User: This site on a bacterial ABM domain-containing protein mixes nonpolar alanine, methionine and proline with polar glutamines, charged side chains and exposed backbone. How does a minibinder cover the greasy parts while satisfying the polar ones?

Target: MIQISGTIKLGRTIDAATRKAIVEMVRASRAEDGCLDYTFASDIADPDTLILFERWRDRAALDAHGQSEHMAEFQKVMAANPPQSRDLRIYETDDGQPLG

Starting binder, 91 residues: HHHHFEGLSEEELEELYNYAYNALYYLYNYYYAELRNTERFKRRFAGMSRRELYEEIERRIERNAEEVVRESRSREELLRRAERLVEEFYR

Predicted complex (target, then binder):
Amino acid sequence: MIQISGTIKLGRTIDAATRKAIVEMVRASRAEDGCLDYTFASDIADPDTLILFERWRDRAALDAHGQSEHMAEFQKVMAANPPQSRDLRIYETDDGQPLG
Amino acid sequence: HHHHFEGLSEEELEELYNYAYNALYYLYNYYYAELRNTERFKRRFAGMSRRELYEEIERRIERNAEEVVRESRSREELLRRAERLVEEFYR
């Protein structure tokens, strides 16, 4: 199982085009075969920081995600409105165990 | 390095570099996705494995980010220069 998680600091209040692109990316990504989780969230303590959390069944599923049309559309919007910084990490791991 | 953005602290210059880096990251990936199935792209990169191409792109993102920060006077100019550099790579 592949996990990707971390933060994306926008450096400004999210605009409508970026918000729309994120919603479309999340919905399309969740529909992909091999997507276990895909979520963007706002950091409540710093709303201009986005938290990204993804889980993929295997490397092939992640590769297909990277080649998707919704990924290309997302990249186009982000290129026009680049974030201030990105701190994303990739993990090869198991499903974990319930806490408690 | 010679920079056209005057009056920036070291921290502000680092933030500008990261901005440029992220712009280039998304630009290189967008153009790759748009062009990878074209015959021109296949001929242009036929001698490189996918891993070799990714490694070359990573090196270019770093060099291009330094260049556009050095040569640009505004963020708008920076983004225009970044896109031209990416287009030239895939040409």

Advisor: The starting binder mainly uses its first helix. Its Y19, N22, A23 and Y25 meet the target's loop and strand at P82, P83 and R86, while its Y26, L27, Y30 and R36 reach the helical stretch from Q67 to A79. Binder L79, in helix 4, also touches target P82. All structures and outcomes here are computed, not measured in an assay.

User: Does N22->M leave the target bound more firmly than the starting design does?

Advisor: Yes, more firmly in the prediction, so it becomes the running best. Methionine keeps this helix 1 position against target P83 and R86 and also reaches S85, which may explain the gain. Elsewhere, binder Y30 picks up target Q75, while binder Y26 loses its hold on R86.

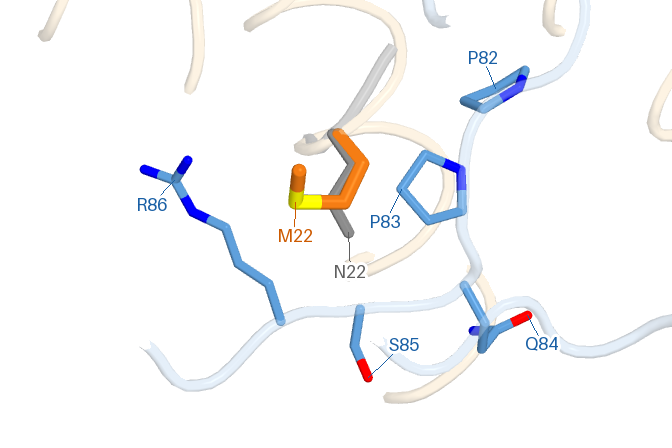
N22->M beside target P83, S85 and R86, with the old side chain gray, the new one orange and target residues blue. Throughout, dashed lines are the polar contacts of just the one model drawn; the text counts only contacts that most of the models share.

User: Evaluate A33->I against the running best.

Advisor: It probably underperforms. Alanine, late in helix 1, only grazes target A72 and Q75, whereas isoleucine rests against Q67, M71 and A72. However, binder Y30 loses target Q75 and binder L79 loses target P82, so the added bulk may shift how the binder sits.

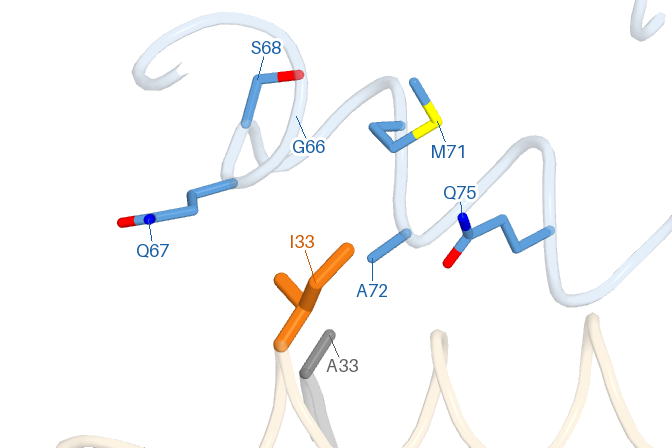
A33->I near target Q67, M71 and A72.

User: Would the N18->Y variant bind more weakly or more strongly?

Advisor: Much more weakly, the prediction suggests. The helix 1 asparagine skims target Q84 and S85. An aromatic ring may be too large there, but the variant cannot be placed reliably enough to tell.

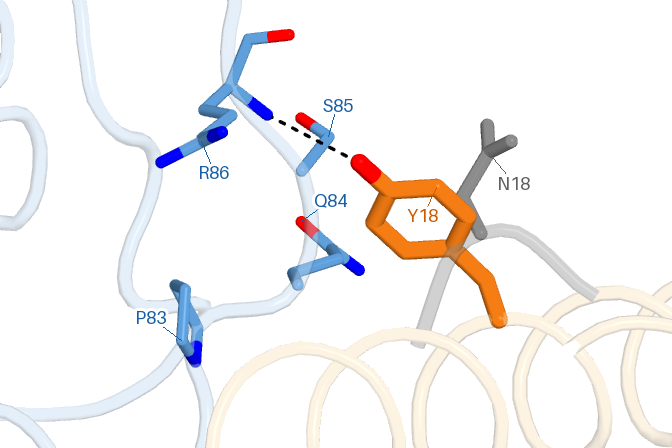
N18->Y near target Q84 and S85.

User: How does Y19->W affect the thermodynamic favourability of binding?

Advisor: It is predicted to be about unchanged, so tyrosine stays. Both rings lie against target P82 and Q84. Tryptophan adds a hydrogen bond to the P82 backbone, but a backbone-to-backbone bond with Q84 disappears, plausibly an even trade.

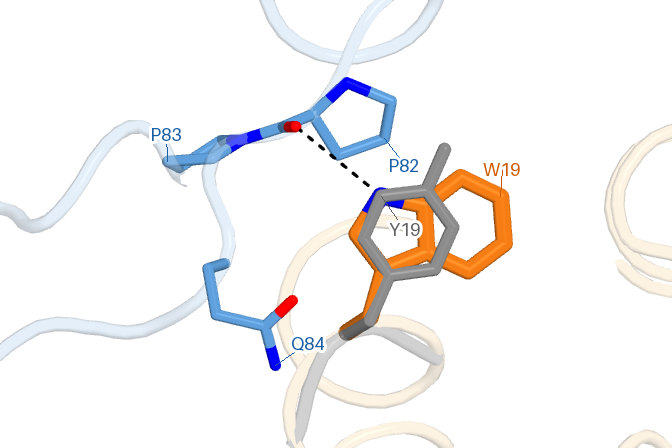
Y19->W beside target P82 and Q84.

User: Do E15->L, Y26->F and L79->I together leave affinity intact?

Advisor: No, predicted affinity drops. Binder position 15 keeps its backbone hydrogen bond to target Q84, the ring at 26 still covers target Q75, M78, A79 and P83, and position 79 still meets target P82. These contacts do not explain the loss.

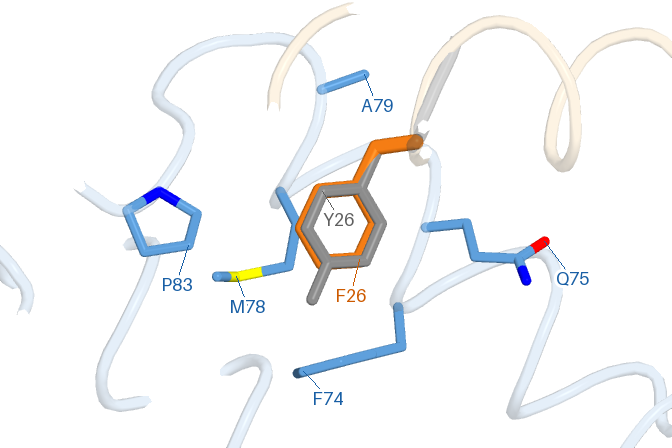
Y26->F among target Q75, M78, A79 and P83.

User: Is the target held more firmly with E15->R, Y19->W, M22->N and L85->K?

Advisor: Yes, more firmly as modelled, and all four carry forward. Binder R15 keeps the backbone bond to target Q84 and now also leans on that residue. W19 bonds to the target's P82 backbone but gives up Q84. The restored N22 loses target S85 yet hydrogen-bonds to the backbone of P83 and Q84, as an amide is well suited to do. Binder position 85, in helix 4, makes no lasting contact either way. Satisfying the target's backbone may help, though no single mutation can take the credit.

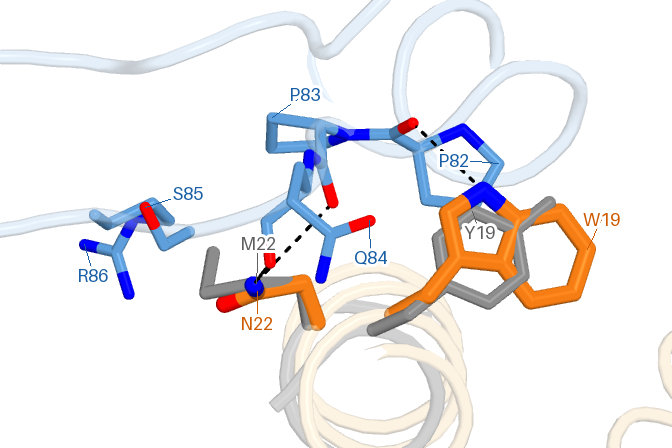
M22->N and Y19->W along target P82 through R86.

User: How does N18->E with L27->A and A33->I compare with the running best?

Advisor: It probably outperforms it, and becomes the new running best. Binder I33 settles against target Q67, M71 and A72, A27 largely lets go of target A79, and E18 remains at the fringe near target Q84 and S85. Since A33->I alone does worse in the earlier background, its value seems to depend on the surrounding sequence.

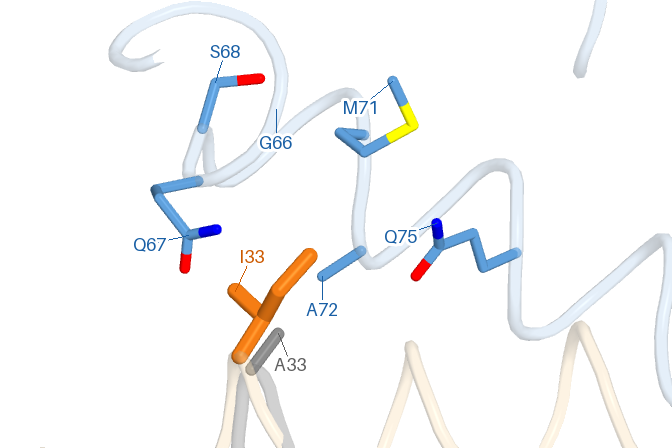
A33->I facing target Q67, M71 and A72.

User: Would A23->K weaken or strengthen binding?

Advisor: Weaken it greatly, by prediction. Lysine retains alanine's contact with target P82 and adds a hydrogen bond to the target's A79 backbone. But binder W19 and Y25 lose their bonds to target P82 and R86, and R15 stops leaning on target Q84. A small residue here probably lets helix 1 sit close.

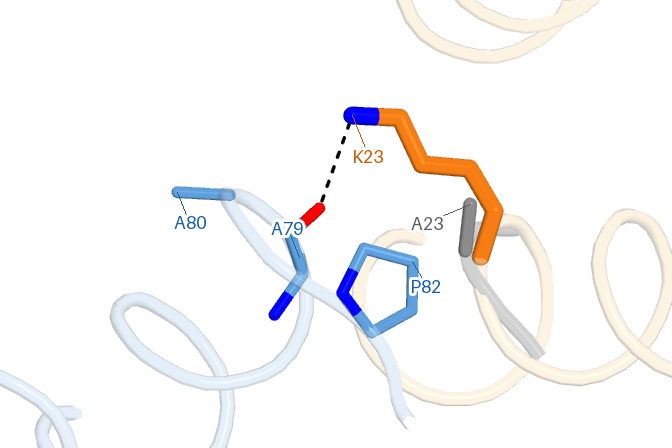
A23->K near target A79, A80 and P82.

User: What does E6->P do to the favourability of binding?

Advisor: It is essentially unaffected in the prediction, and the running best stays. This binder loop position has no persistent contact with the target as either residue.

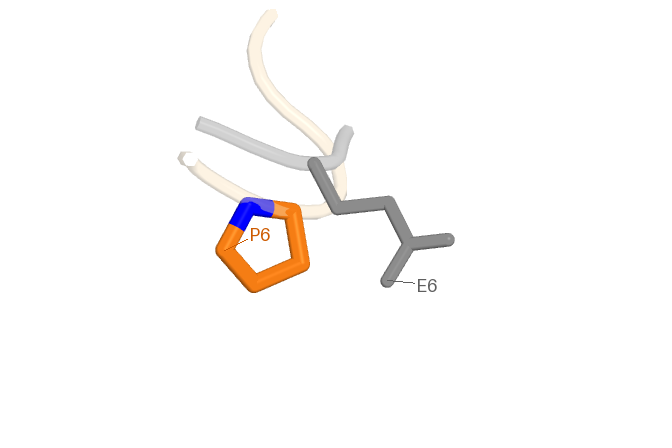
E6->P, with no target residue close enough to draw.

User: Is affinity preserved with E18->D, N29->L and R36->Y?

Advisor: No, expected affinity falls sharply. Binder E18 and N29 only brush the target, but R36 lies against target Q67 and hydrogen-bonds to it. Losing that arginine is one possible cause, although the variant has no dependable bound structure to inspect.

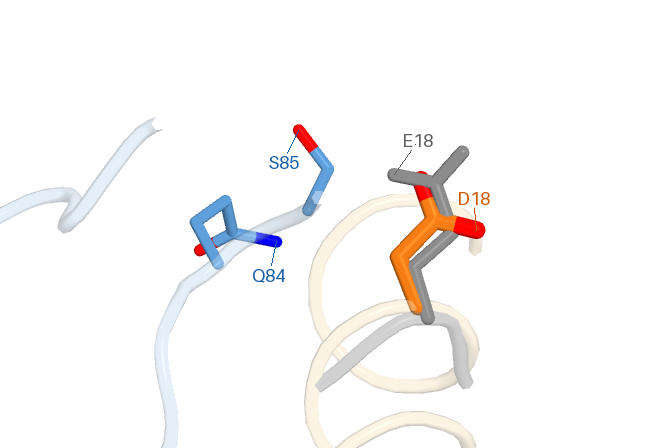
E18->D near target Q84 and S85.

User: Does M48->R give a firmer hold on the target?

Advisor: No, the computed hold is about as firm, so it is not kept. Neither side chain engages the target from this binder loop, which likely explains why the added charge matters little.

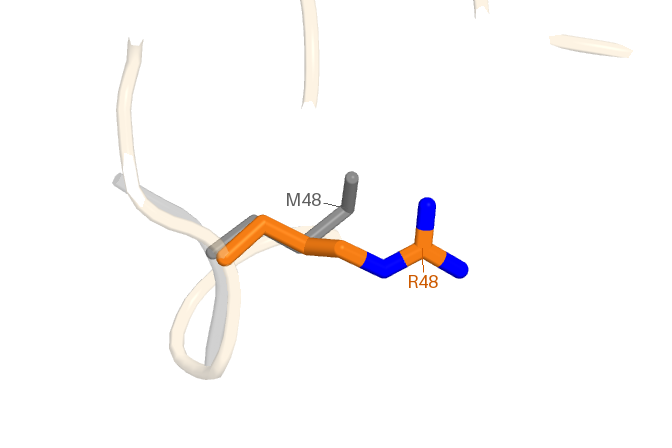
M48->R, with no target residue within drawing range.

User: Evaluate N29->I, Y30->F, Y32->H and E34->R together.

Advisor: This variant probably underperforms by a wide margin, and its placement is uncertain. In the running best, Y30 covers target A72, Q75 and K76, with a backbone hydrogen bond to Q75. The other three helix 1 residues touch the target lightly or not steadily, but any of the four mutations could contribute.

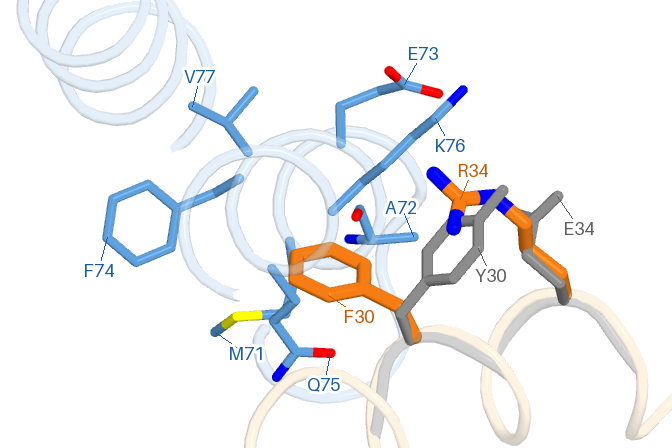
Y30->F and E34->R, laid onto the earlier design's pose, near target A72, Q75 and K76.

User: Would R15->L, N29->M, Y30->L and R36->S make binding weaker or stronger?

Advisor: Far weaker, as predicted, with no trustworthy arrangement of the complex. The mutations replace side chains that meet target Q84, Q67 and the A72 to K76 patch, so helix 1 may lose support at several points at once.

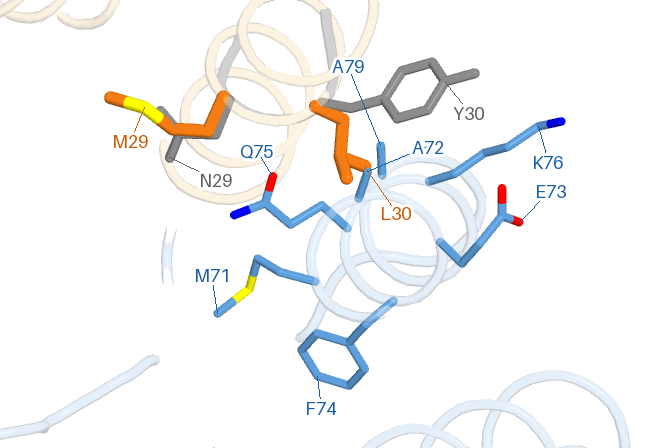
Y30->L and N29->M, overlaid on the earlier design's pose, near target A72, Q75 and K76.

User: How does favourability respond to R15->N, A27->I, Y30->F and I33->T?

Advisor: It stays about level in the prediction, leaving the running best in place. Binder N15 keeps the backbone bond to target Q84, I27 still only grazes target A79, and F30 covers the same patch as tyrosine without the Q75 bond. The smaller, polar T33 gives up target Q67 and M71 but hydrogen-bonds to Q75. The hydroxyl of binder Y30 thus looks dispensable, at least in this combination.

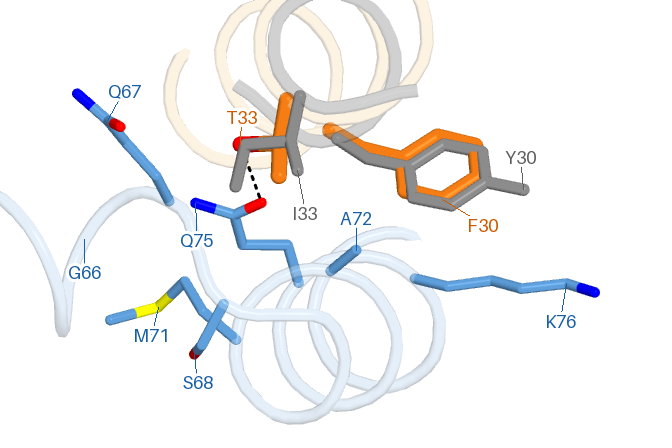
I33->T and Y30->F beside target Q67, M71, A72, Q75 and K76.

User: Does affinity stay intact with W19->I, Y26->N, I33->Y and L79->M?

Advisor: No, modelled affinity drops steeply, and the new contacts cannot be assigned. Binder W19 and L79 normally meet target P82, while Y26 spans target Q75, M78, A79, P83 and R86. Removing two aromatic rings may strip away nonpolar coverage, and tyrosine at binder position 33 may crowd the target helix.

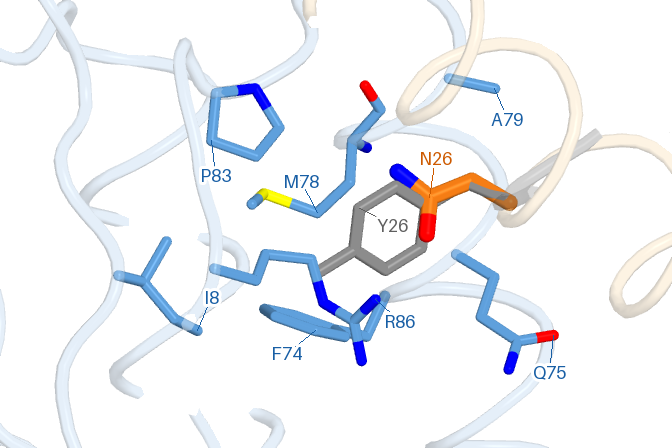
Y26->N, laid onto the earlier design's pose, among target Q75, M78, A79, P83 and R86.

User: Is the target bound more firmly after R51->E?

Advisor: No, about as firmly by prediction, so arginine stays. This charge reversal is in binder helix 3, where neither residue makes sustained contact with the target.

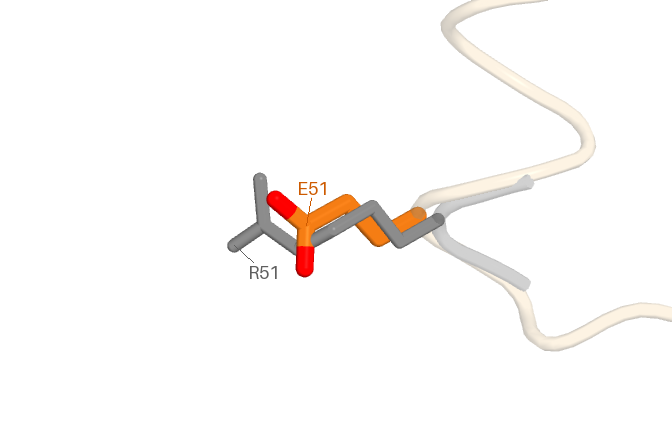
R51->E, with no target residue near enough to show.

User: How does R15->M compare with the running best?

Advisor: It probably matches it and is not carried forward. Methionine preserves both the backbone bond and the packing with target Q84, suggesting that arginine's charge is unnecessary here.

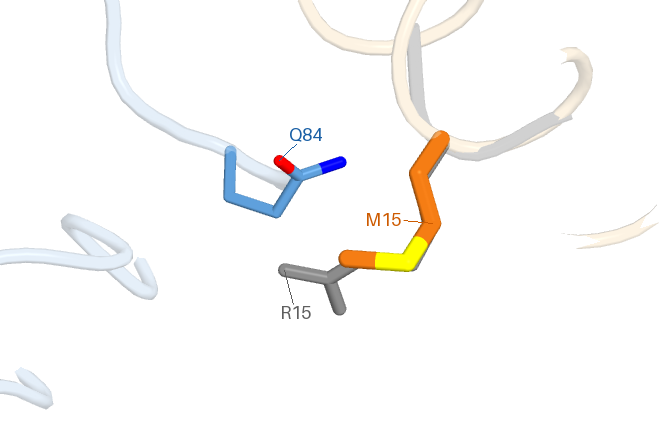
R15->M beside target Q84.

User: Would a variant with R15->Q, A23->Y, Y26->F and R36->G bind more weakly or more strongly?

Advisor: It is expected to bind much more weakly, and no clear binding mode emerges. Tyrosine may not fit where binder A23 meets target P82. Phenylalanine lacks a hydroxyl to offer target R86, and glycine removes the side chain that holds target Q67. These possible causes cannot be separated.

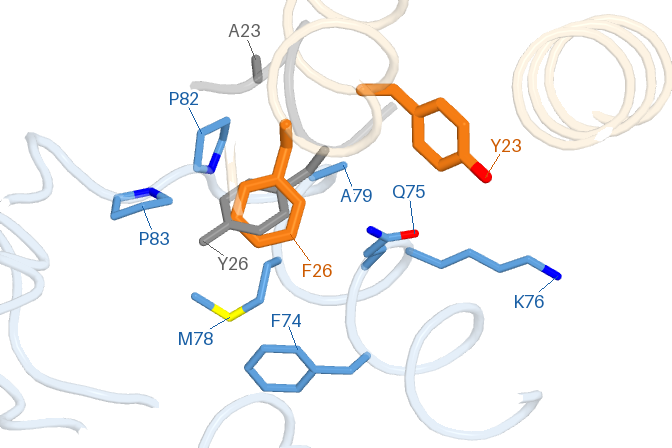
Y26->F and A23->Y near target M78, A79, P82 and P83.

User: How is the favourability of binding affected by R15->Q, N29->D, R36->L and L79->M?

Advisor: It goes far down in the prediction, leaving the bound geometry unresolved. Binder R15, N29 and L79 normally sit by target Q84, Q75 and P82, respectively. Leucine cannot reproduce the side-chain hydrogen bonding of R36 near target Q67, and aspartate adds a charge at the interface edge. Either might contribute.

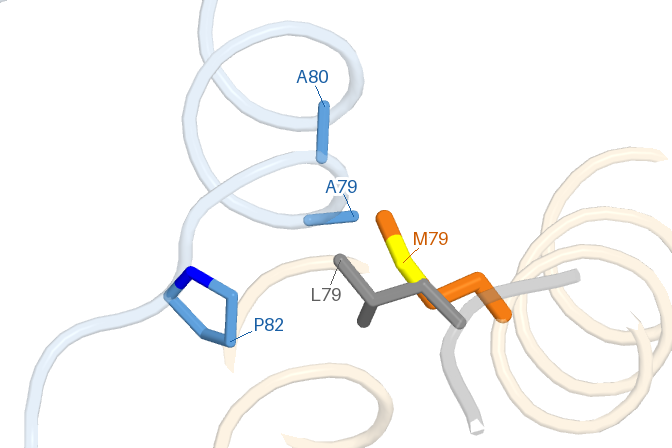
Binder L79->M near target A79, A80 and P82.

User: Which design comes out best overall?

Advisor: The one carrying E15->R, N18->E, Y19->W, L27->A, A33->I and L85->K, with asparagine back at position 22. It is predicted to bind far better than the start, with a confidently modelled interface.

Final binder: HHHHFEGLSEEELERLYEWAYNALYYAYNYYYIELRNTERFKRRFAGMSRRELYEEIERRIERNAEEVVRESRSREELLRRAERKVEEFYR

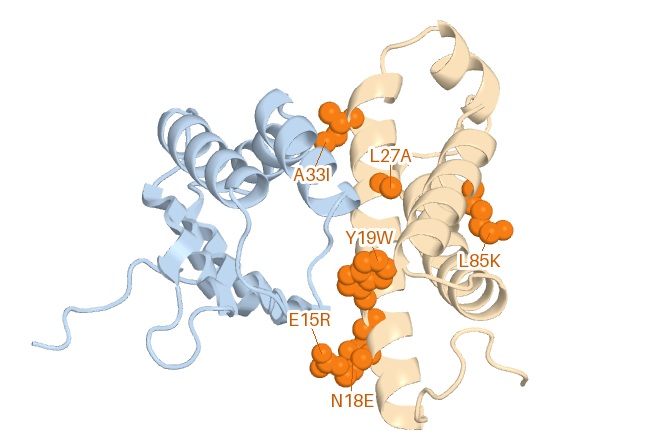
The final complex, with the target pale blue, the binder pale orange and side chains that differ from the start as orange spheres.

User: What does this target want from a binder?

Advisor: The predictions favor a helix that stays in contact from target Q67 to R86. Around the target's P82 to Q84, they favor binder W19 and N22, which combine packing with hydrogen bonds to the target backbone, plus a small A23 and a nonpolar L79 against P82. Binder position 15 bonds through its backbone and accepts several side chains.

Further along, they favor binder Y25 and Y26 hydrogen-bonding to target R86, with the Y26 ring over target M78 and A79, and another aromatic ring at binder position 30 over target A72, Q75 and K76. Binder I33 suits target M71 and A72 in some backgrounds, and the long, polar R36 reaches target Q67.

They disfavor bulk at binder position 23 and tyrosine at 18. Every variant altering binder Y26, N29 or R36 also fares worse, though always alongside other mutations, so those positions deserve caution. Single mutations away from the interface, at binder positions 6, 48 and 51, offer no predicted gain.